Tuning a minibinder against the biofilm growth-associated repressor

Our target is the biofilm growth-associated repressor from Alphaproteobacteria.

Here is the target sequence: MSLPVLSPDMDEAEIDAMVSKATTAASFLKAISHEGRLMILCHLVSGEKTVTELEELLAARQAAVSQQLSRLRLEGLVVPRREGKAIYYRLADDKPRKMLECVYELFCKDDPA

And here is the minibinder we start from: SPMTKEQEEKEIKNILEQLENLLADSAEQLEKAPSKESAATYQNVKKALEFFLANDANKMSDEEMDRLVQVIFAAQPFLLLNQ

Folding the sequences together gives this model.
């Protein structure tokens, strides 16, 4: 695994590209750094869900879930679609899944007995 | 899609609640910051809610539902960015 680091050998374009990637990653992390939004993303890992399904799973008021979904959509993390009378949300790509697997490994995996 | 009648009723109620909340939020935004965009957002939400209330949601076509939901999808990011 090769992590990007700045070095004195890099030209300005290489530095700008690395800084841009860091900015993108920071925005993603800020988008998920909220308990409610993180839990929504966790529930979407298993597949798309409606607003009411997410409300029931999270025991939250409907408006609060809808507002958090709107924030996640604005940040590009989820995508809505309508089917029948329902609005479904799904993860936009694989980044939230991969990050949540890492979070699980770090914080949720059982401690050694 | 194997949605039960009860689940469908909940999703319909969700759409109504979203439109009601957006109407209140868009009316507030229009008062605080009048513009072509805030006025259009308010009017589009108002028309969508009026249409929803005037019709039986269980009998709306896919095209009618698409138009309602697209109003929600347009209004939400605008209002969120202006909070």
């Amino acid at each position: 695994m090769s992590l990007p680091v700045l070095s004195p050998d890099m030209d300005e374009a290489e530095i700008d590209a690395m800084v841009s990637k860091a900015t993108t990653a920071a925005s993603f992390l800020k988008a998920i750094s909220h308990e409610g939004r993180l839990m929504i993303l966790c529930h979407l890992v298993s597949g798309e869900k409606t607003v009411t399904e997410l409300e029931e799973l999270l025991a939250a008021r409907q408006a609060a879930v809808s507002q958090q979904l709107s924030r996640l959509r604005l940040e590009g993390l989820v995508v809505p679609r309508r089917e029948g009378k329902a609005i479904y949300y799904r993860l936009a790509d694989d980044k939230p899944r991969k990050m949540l697997e890492c979070v699980y490994e770090l914080f949720c995996k059982d401690d050694p007995a | 899609s194997p949605m039960t009648k009860e689940q469908e009723e909940k999703e319909i109620k969700n759409i109504l609640e979203q439109l009601e909340n957006l109407l209140a939020d868009s009316a507030e935004q229009l008062e605080k910051a009048p513009s072509k965009e805030s006025a259009a957002t308010y009017q589009n939400v108002k028309k969508a809610l009026e249409f929803f209330l005037a019709n039986d949601a269980n009998k709306m076509s896919d095209e009618e539902m698409d138009r309602l939901v697209q109003v929600i999808f347009a209004a939400q990011p605008f209002l969120l960015l202006n909070q």

Every structure and binding outcome that follows is a computational prediction, and none has been measured.

We begin with E17D, in the binder's first helix. Think of this mutation as neutral for predicted binding. Glu17 has no stable contact with the target, and the shorter Asp17 only grazes the target's Gln62. The charge is preserved and there seems little to lose. The starting design remains the parent sequence, the one we build on and compare against.

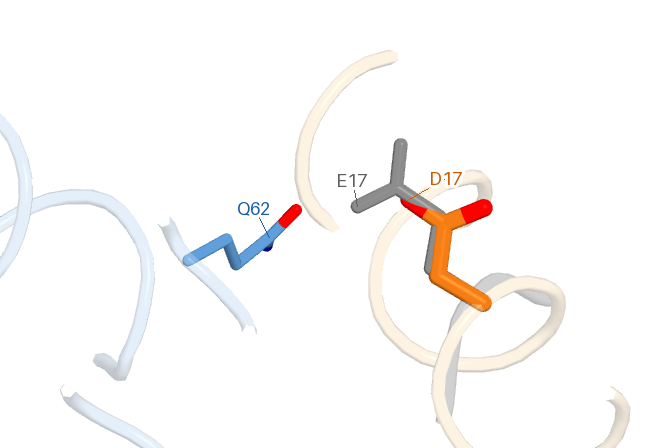
E17D beside the target's Gln62, with the old side chain in gray, the new one in orange and the target in blue. These views use one predicted model apiece and draw its polar contacts as dashes; a bond that most other predictions lack is treated as absent in the text.

The second trial is D62Q, in the binder's third helix. The predicted affinity conferred by D62Q trails that of the parent sequence by a long way. Asp62 makes a salt bridge and a backbone hydrogen bond with the target's Arg82. With glutamine there, the binder can no longer be placed reliably on the target. Glutamine can form hydrogen bonds but carries no charge, so the missing salt bridge is a likely cause. We keep Asp62.

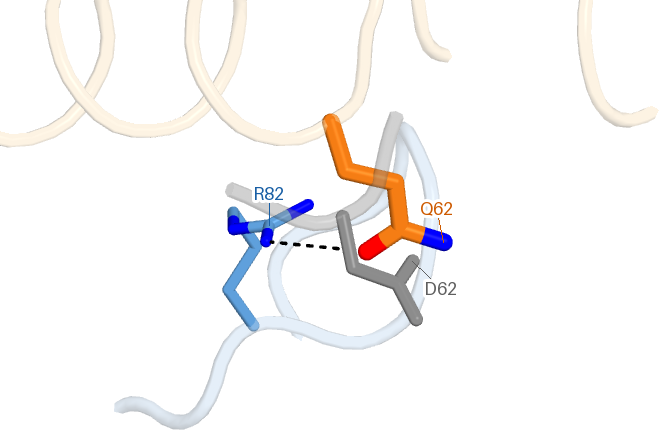
D62Q with the target's Arg82.

Back in the first helix, we try Q7T. This variant is expected to show binding on par with the parent sequence. Gln7 forms a hydrogen bond with the target's Thr52, while the shorter Thr7 finds no lasting partner. That bond appears dispensable, but with nothing gained, Gln7 stays.

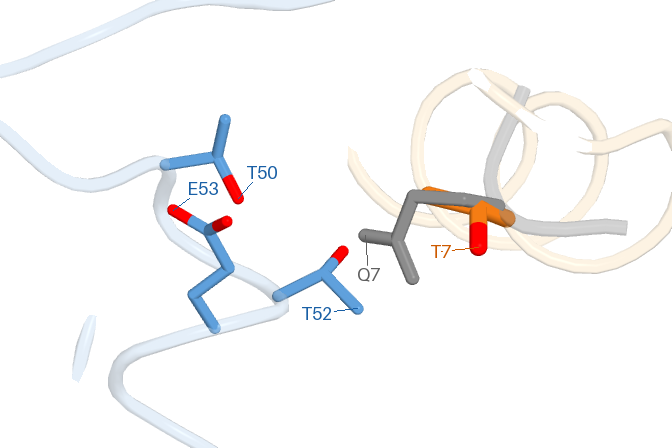
Q7T with the target's Thr50, Thr52 and Glu53.

One helical turn along comes E11M. For this variant, the predicted strength of binding shrinks drastically. Glu11 forms hydrogen bonds with the target's Thr50 and Thr52, and nestles against both of them and Ala86. With Met11, no convincing bound arrangement emerges. Methionine has a similar reach but lacks the carboxylate oxygens that accept hydrogen bonds so well, which suggests that filling this space is not enough. We keep Glu11.

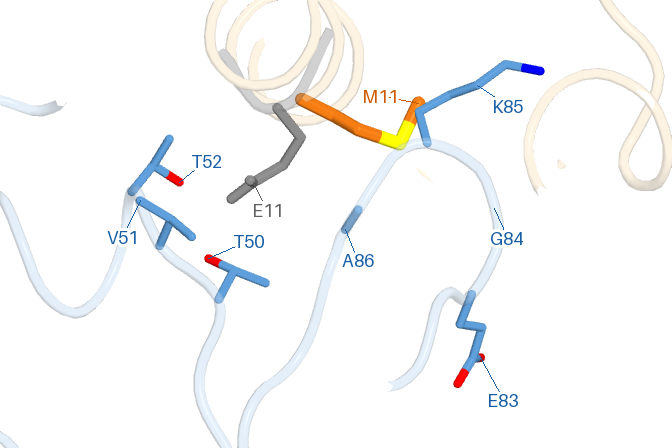
E11M, overlaid on the parent sequence's pose, near the target's Thr50, Thr52 and Ala86.

The fifth trial is L80I, near the end of the binder's third helix. Think of it as leaving modelled binding about where it is. Leu80 rests against the target's Ser70 and Arg71, and Ile80 keeps both and adds Leu74. The site seems to accept either of these equally sized hydrophobic residues, and the added contact brings no clear benefit. Leu80 stays.

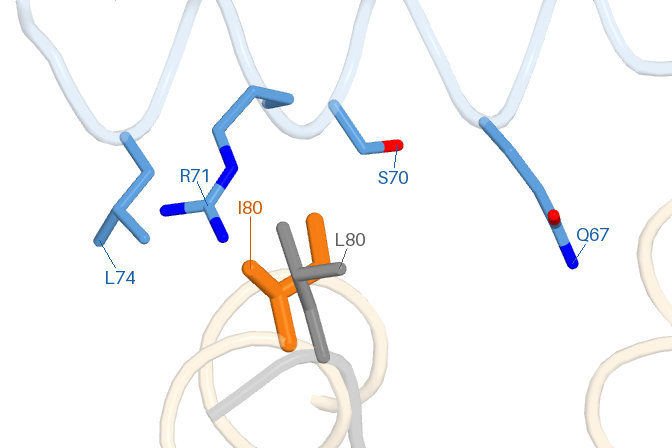
L80I among the target's Ser70, Arg71 and Leu74.

Next is E11P. The computed affinity conferred by E11P falls far below that of the parent sequence. Where Glu11 holds the target's Thr50 and Thr52, the proline variant has no dependable bound position at all. Like methionine, proline lacks the carboxylate, and it may also distort the first helix because it has no backbone amide hydrogen. We set it aside.

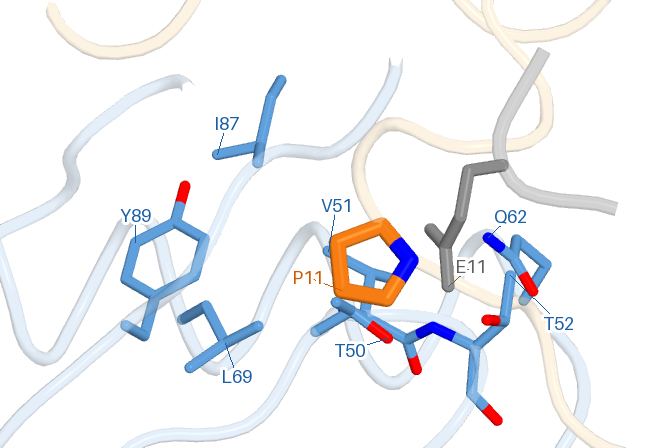
E11P, overlaid on the parent sequence's pose, near the target's Thr50, Val51 and Thr52.

The seventh trial pairs Q43K, in the second helix, with M65F, in the third. This variant is predicted to show stronger binding than the parent sequence. Neither Gln43 nor Lys43 keeps up any contact with the target. Met65 lies against the target's Arg82 and Lys85, and so does Phe65, whose flat, rigid ring may fit better along the hydrocarbon stems of those long side chains.

Nearby, the binder's Asp66 now leans on the target's Arg82, while Asp62 loses its backbone hydrogen bond to that arginine but keeps the salt bridge. The binder's Pro77 also takes over from its Phe73 in packing against the target's Arg73. The mutations arrive together, so we cannot credit either alone. Both enter the new parent sequence.

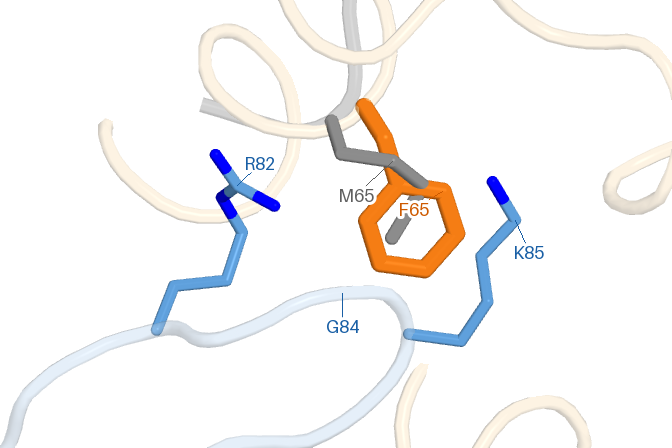
M65F with the target's Arg82, Gly84 and Lys85.

Now take V69I, in the middle of the third helix. For this variant, the expected strength of binding shrinks. Val69 and Ile69 both sit against the target's Arg82 and Ile87. Farther along, the binder's Phe73 regains its packing with the target's Arg73, and Pro77 loses that contact. The extra carbon may nudge the helix out of a snug fit, though the contacts at position 69 itself offer no explanation. We keep Val69.

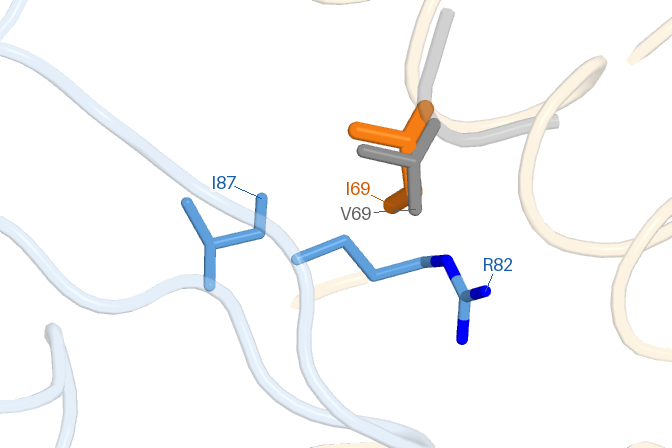
V69I with the target's Arg82 and Ile87.

The ninth trial combines F73D and P77E, both in the third helix. Think of this pair as a severe downgrade to predicted binding. The binder's Phe73 covers the target's Pro80 and Ile87 and has a backbone hydrogen bond with the target's Arg73, which the binder's Pro77 also touches. After the mutations, there is no trustworthy model of the complex. Putting a small charged group on a hydrophobic patch is a plausible cause, but this trial cannot divide the blame. Neither mutation is kept.

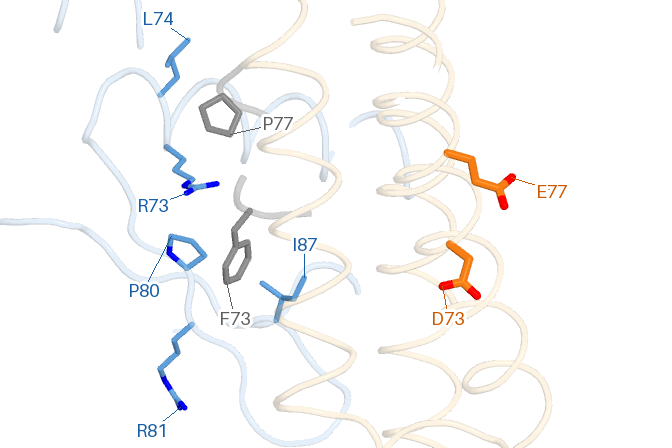
F73D and P77E, overlaid on the parent sequence's pose, with the target's Arg73, Leu74, Pro80 and Ile87.

We return to the binder's position 62 with D62S. The modelled affinity conferred by D62S lags far behind that of the parent sequence. Asp62 has its salt bridge with the target's Arg82, whereas the serine variant settles into no reliable position. Two neutral polar residues, one longer and one shorter, now give the same result, which points to the charge. Asp62 stays.

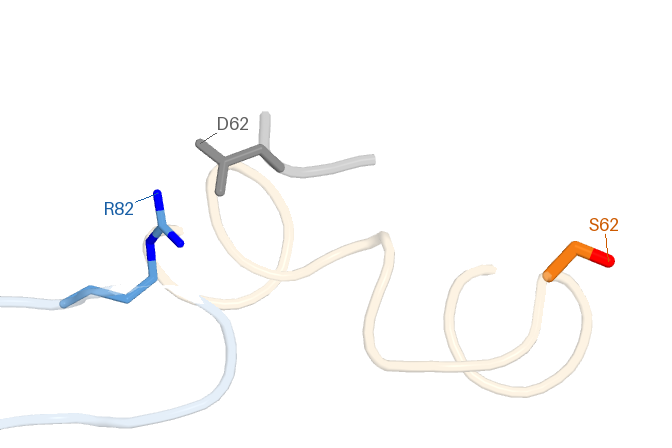
D62S, overlaid on the parent sequence's pose, with the target's Arg82.

Then we try F73Y. This variant is predicted to show weaker binding than the parent sequence. Tyr73 preserves the backbone hydrogen bond and the contacts with the target's Pro80 and Ile87. It also presses against the target's Arg73, which loses touch with the binder's Pro77. Perhaps the added hydroxyl crowds this site or is too polar for it. We keep Phe73.

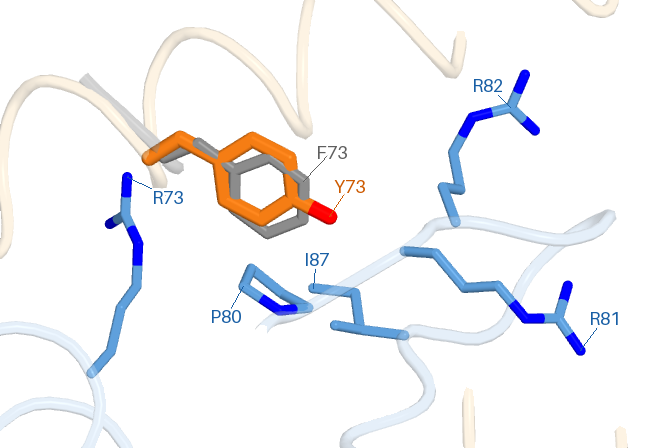
F73Y with the target's Arg73, Pro80 and Ile87.

The twelfth trial is P77D. For this variant, the predicted strength of binding grows. Pro77 merely rests against the target's Arg73, but Asp77 forms a salt bridge with it and touches the target's Leu74. Elsewhere, the binder's Met3 meets the target's Ala86 and Tyr88, the binder's Asn21 gains a hydrogen bond to the target's Gln62, and the binder's Gln76 loses one to the target's Ser70. The new charge pair is the likeliest reason, and removing a proline may also steady the helix. Asp77 joins the parent sequence.

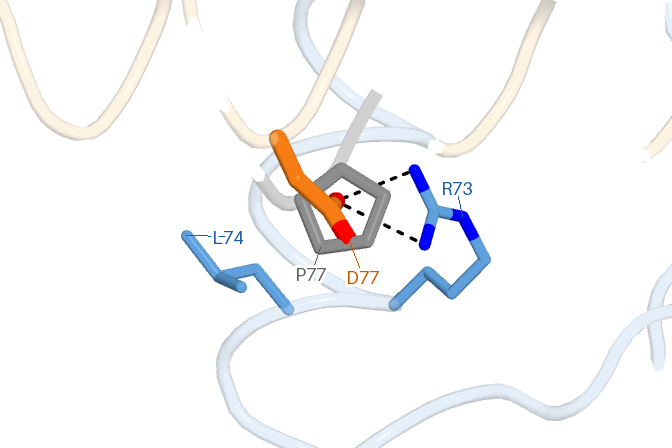
P77D with the target's Arg73 and Leu74.

Now consider V69A. Think of it as a major downgrade to computed binding. Val69 sits against the target's Ile87, which Ala69 hardly reaches. The binder's Ile15 also loses Ile87, and its Leu80 slips off the target's Ser70. Alanine probably leaves a gap that loosens the wider interface. Taken with the isoleucine result, this suggests a space sized for valine, which we keep.

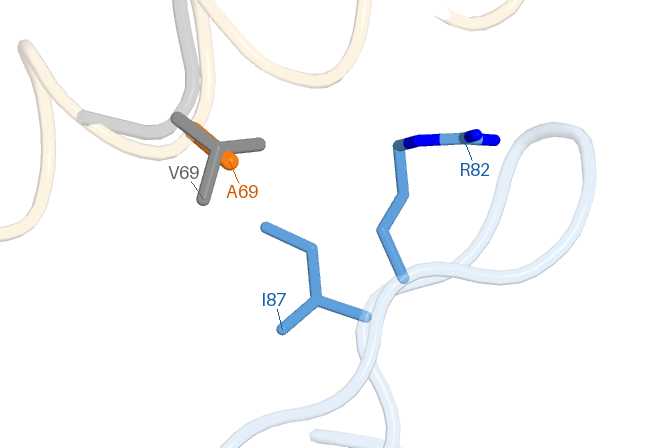
V69A with the target's Arg82 and Ile87.

Next comes L80F. The predicted affinity conferred by L80F trails that of the parent sequence. Leu80 by now contacts the target's Ser70, Arg71 and Leu74, while Phe80 keeps only the latter two. The binder's Asn14 and Asn21 also lose their respective hydrogen bonds to the target's Glu55 and Gln62. The ring may be too bulky for a site that takes leucine or isoleucine. Leu80 stays.

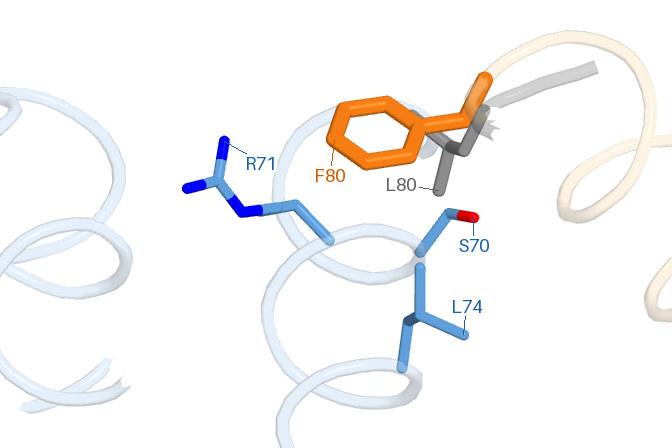
L80F with the target's Ser70, Arg71 and Leu74.

The fifteenth trial pairs E17S with D66R, in the first and third helices. This variant is expected to bind about as well as the parent sequence. Glu17 now lies against the target's Gln62, which Ser17 only brushes. Arg66 still touches the target's Arg82, but swaps a salt bridge for two positive charges close together. The binder's Asn21 loses its hydrogen bond, and its Asp62 stops packing against Arg82. These contacts do not explain why the cost is so small. We keep neither mutation.

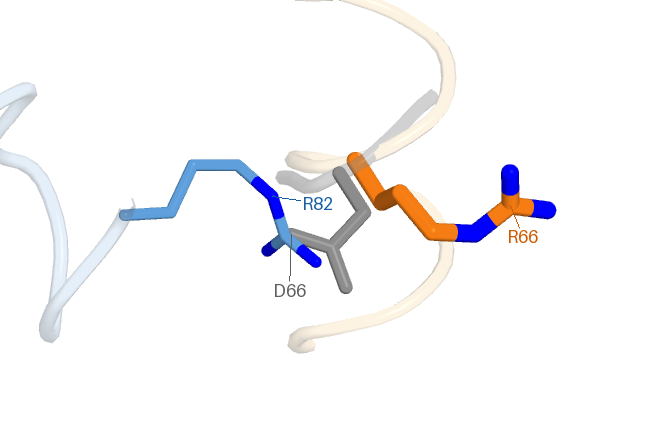
D66R with the target's Arg82.

In the first helix, we try N14S. For this variant, the modelled strength of binding grows. Asn14 touches the target's Val51 and forms a hydrogen bond with its Glu55, while Ser14 only skims those two and the target's Thr52 and Gln62. The binder's Gln76 gains a hydrogen bond to the target's Ser66, although the binder's Met3 and Asn21 let go of the target's Ala86 and Gln62. A smaller side chain may let the binder settle more comfortably, but the local contacts do not account for the gain. We keep Ser14.

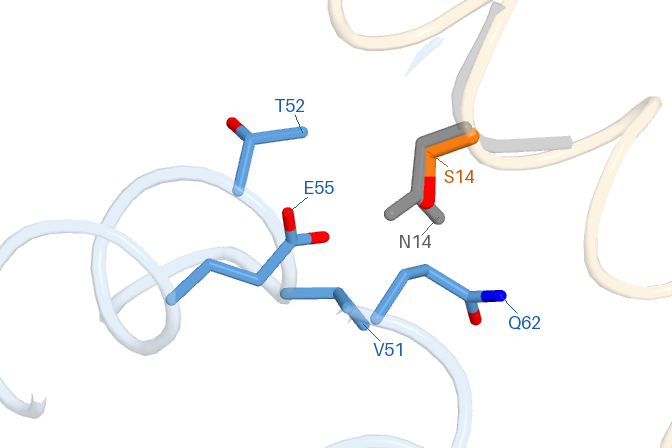
N14S with the target's Val51, Thr52, Glu55 and Gln62.

The best design overall carries N14S, Q43K, M65F and P77D, and is predicted to bind far better than the starting one, with a confidently modelled interface.

Here is its sequence: SPMTKEQEEKEIKSILEQLENLLADSAEQLEKAPSKESAATYKNVKKALEFFLANDANKMSDEEFDRLVQVIFAAQDFLLLNQ

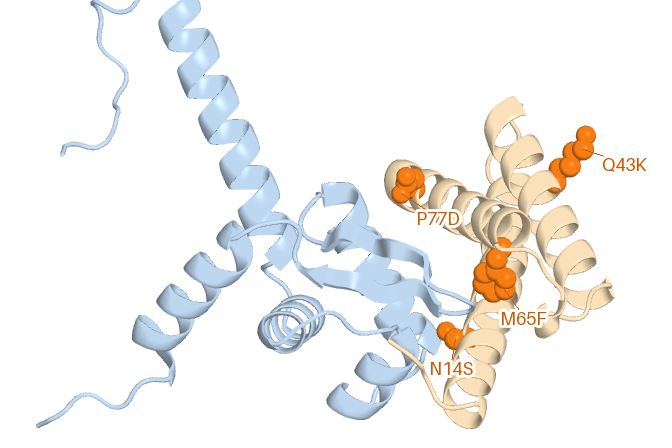
The whole final complex, with the target in pale blue, the binder in pale orange and the side chains that differ from the start as orange spheres.

So what does this target want from a binder? The predictions favor well-placed acidic side chains: Glu11 facing the target's Thr50 and Thr52, Asp62 facing its Arg82, and Asp77 facing its Arg73. The binder's Asp66 seems less essential, at least when it changes together with Glu17.

They also favor closely sized hydrophobic residues: Val69 on the target's Ile87, Phe73 over its Pro80 and Ile87, and leucine or isoleucine at binder position 80, beside the target's Ser70, Arg71 and Leu74. Serine is preferred to asparagine at binder position 14, and Phe65 with Lys43 is favored as a pair. And they steer us away from removing the binder's carboxylates at 11 or 62, resizing the valine at 69, adding polarity at 73, or putting a bulky ring at 80.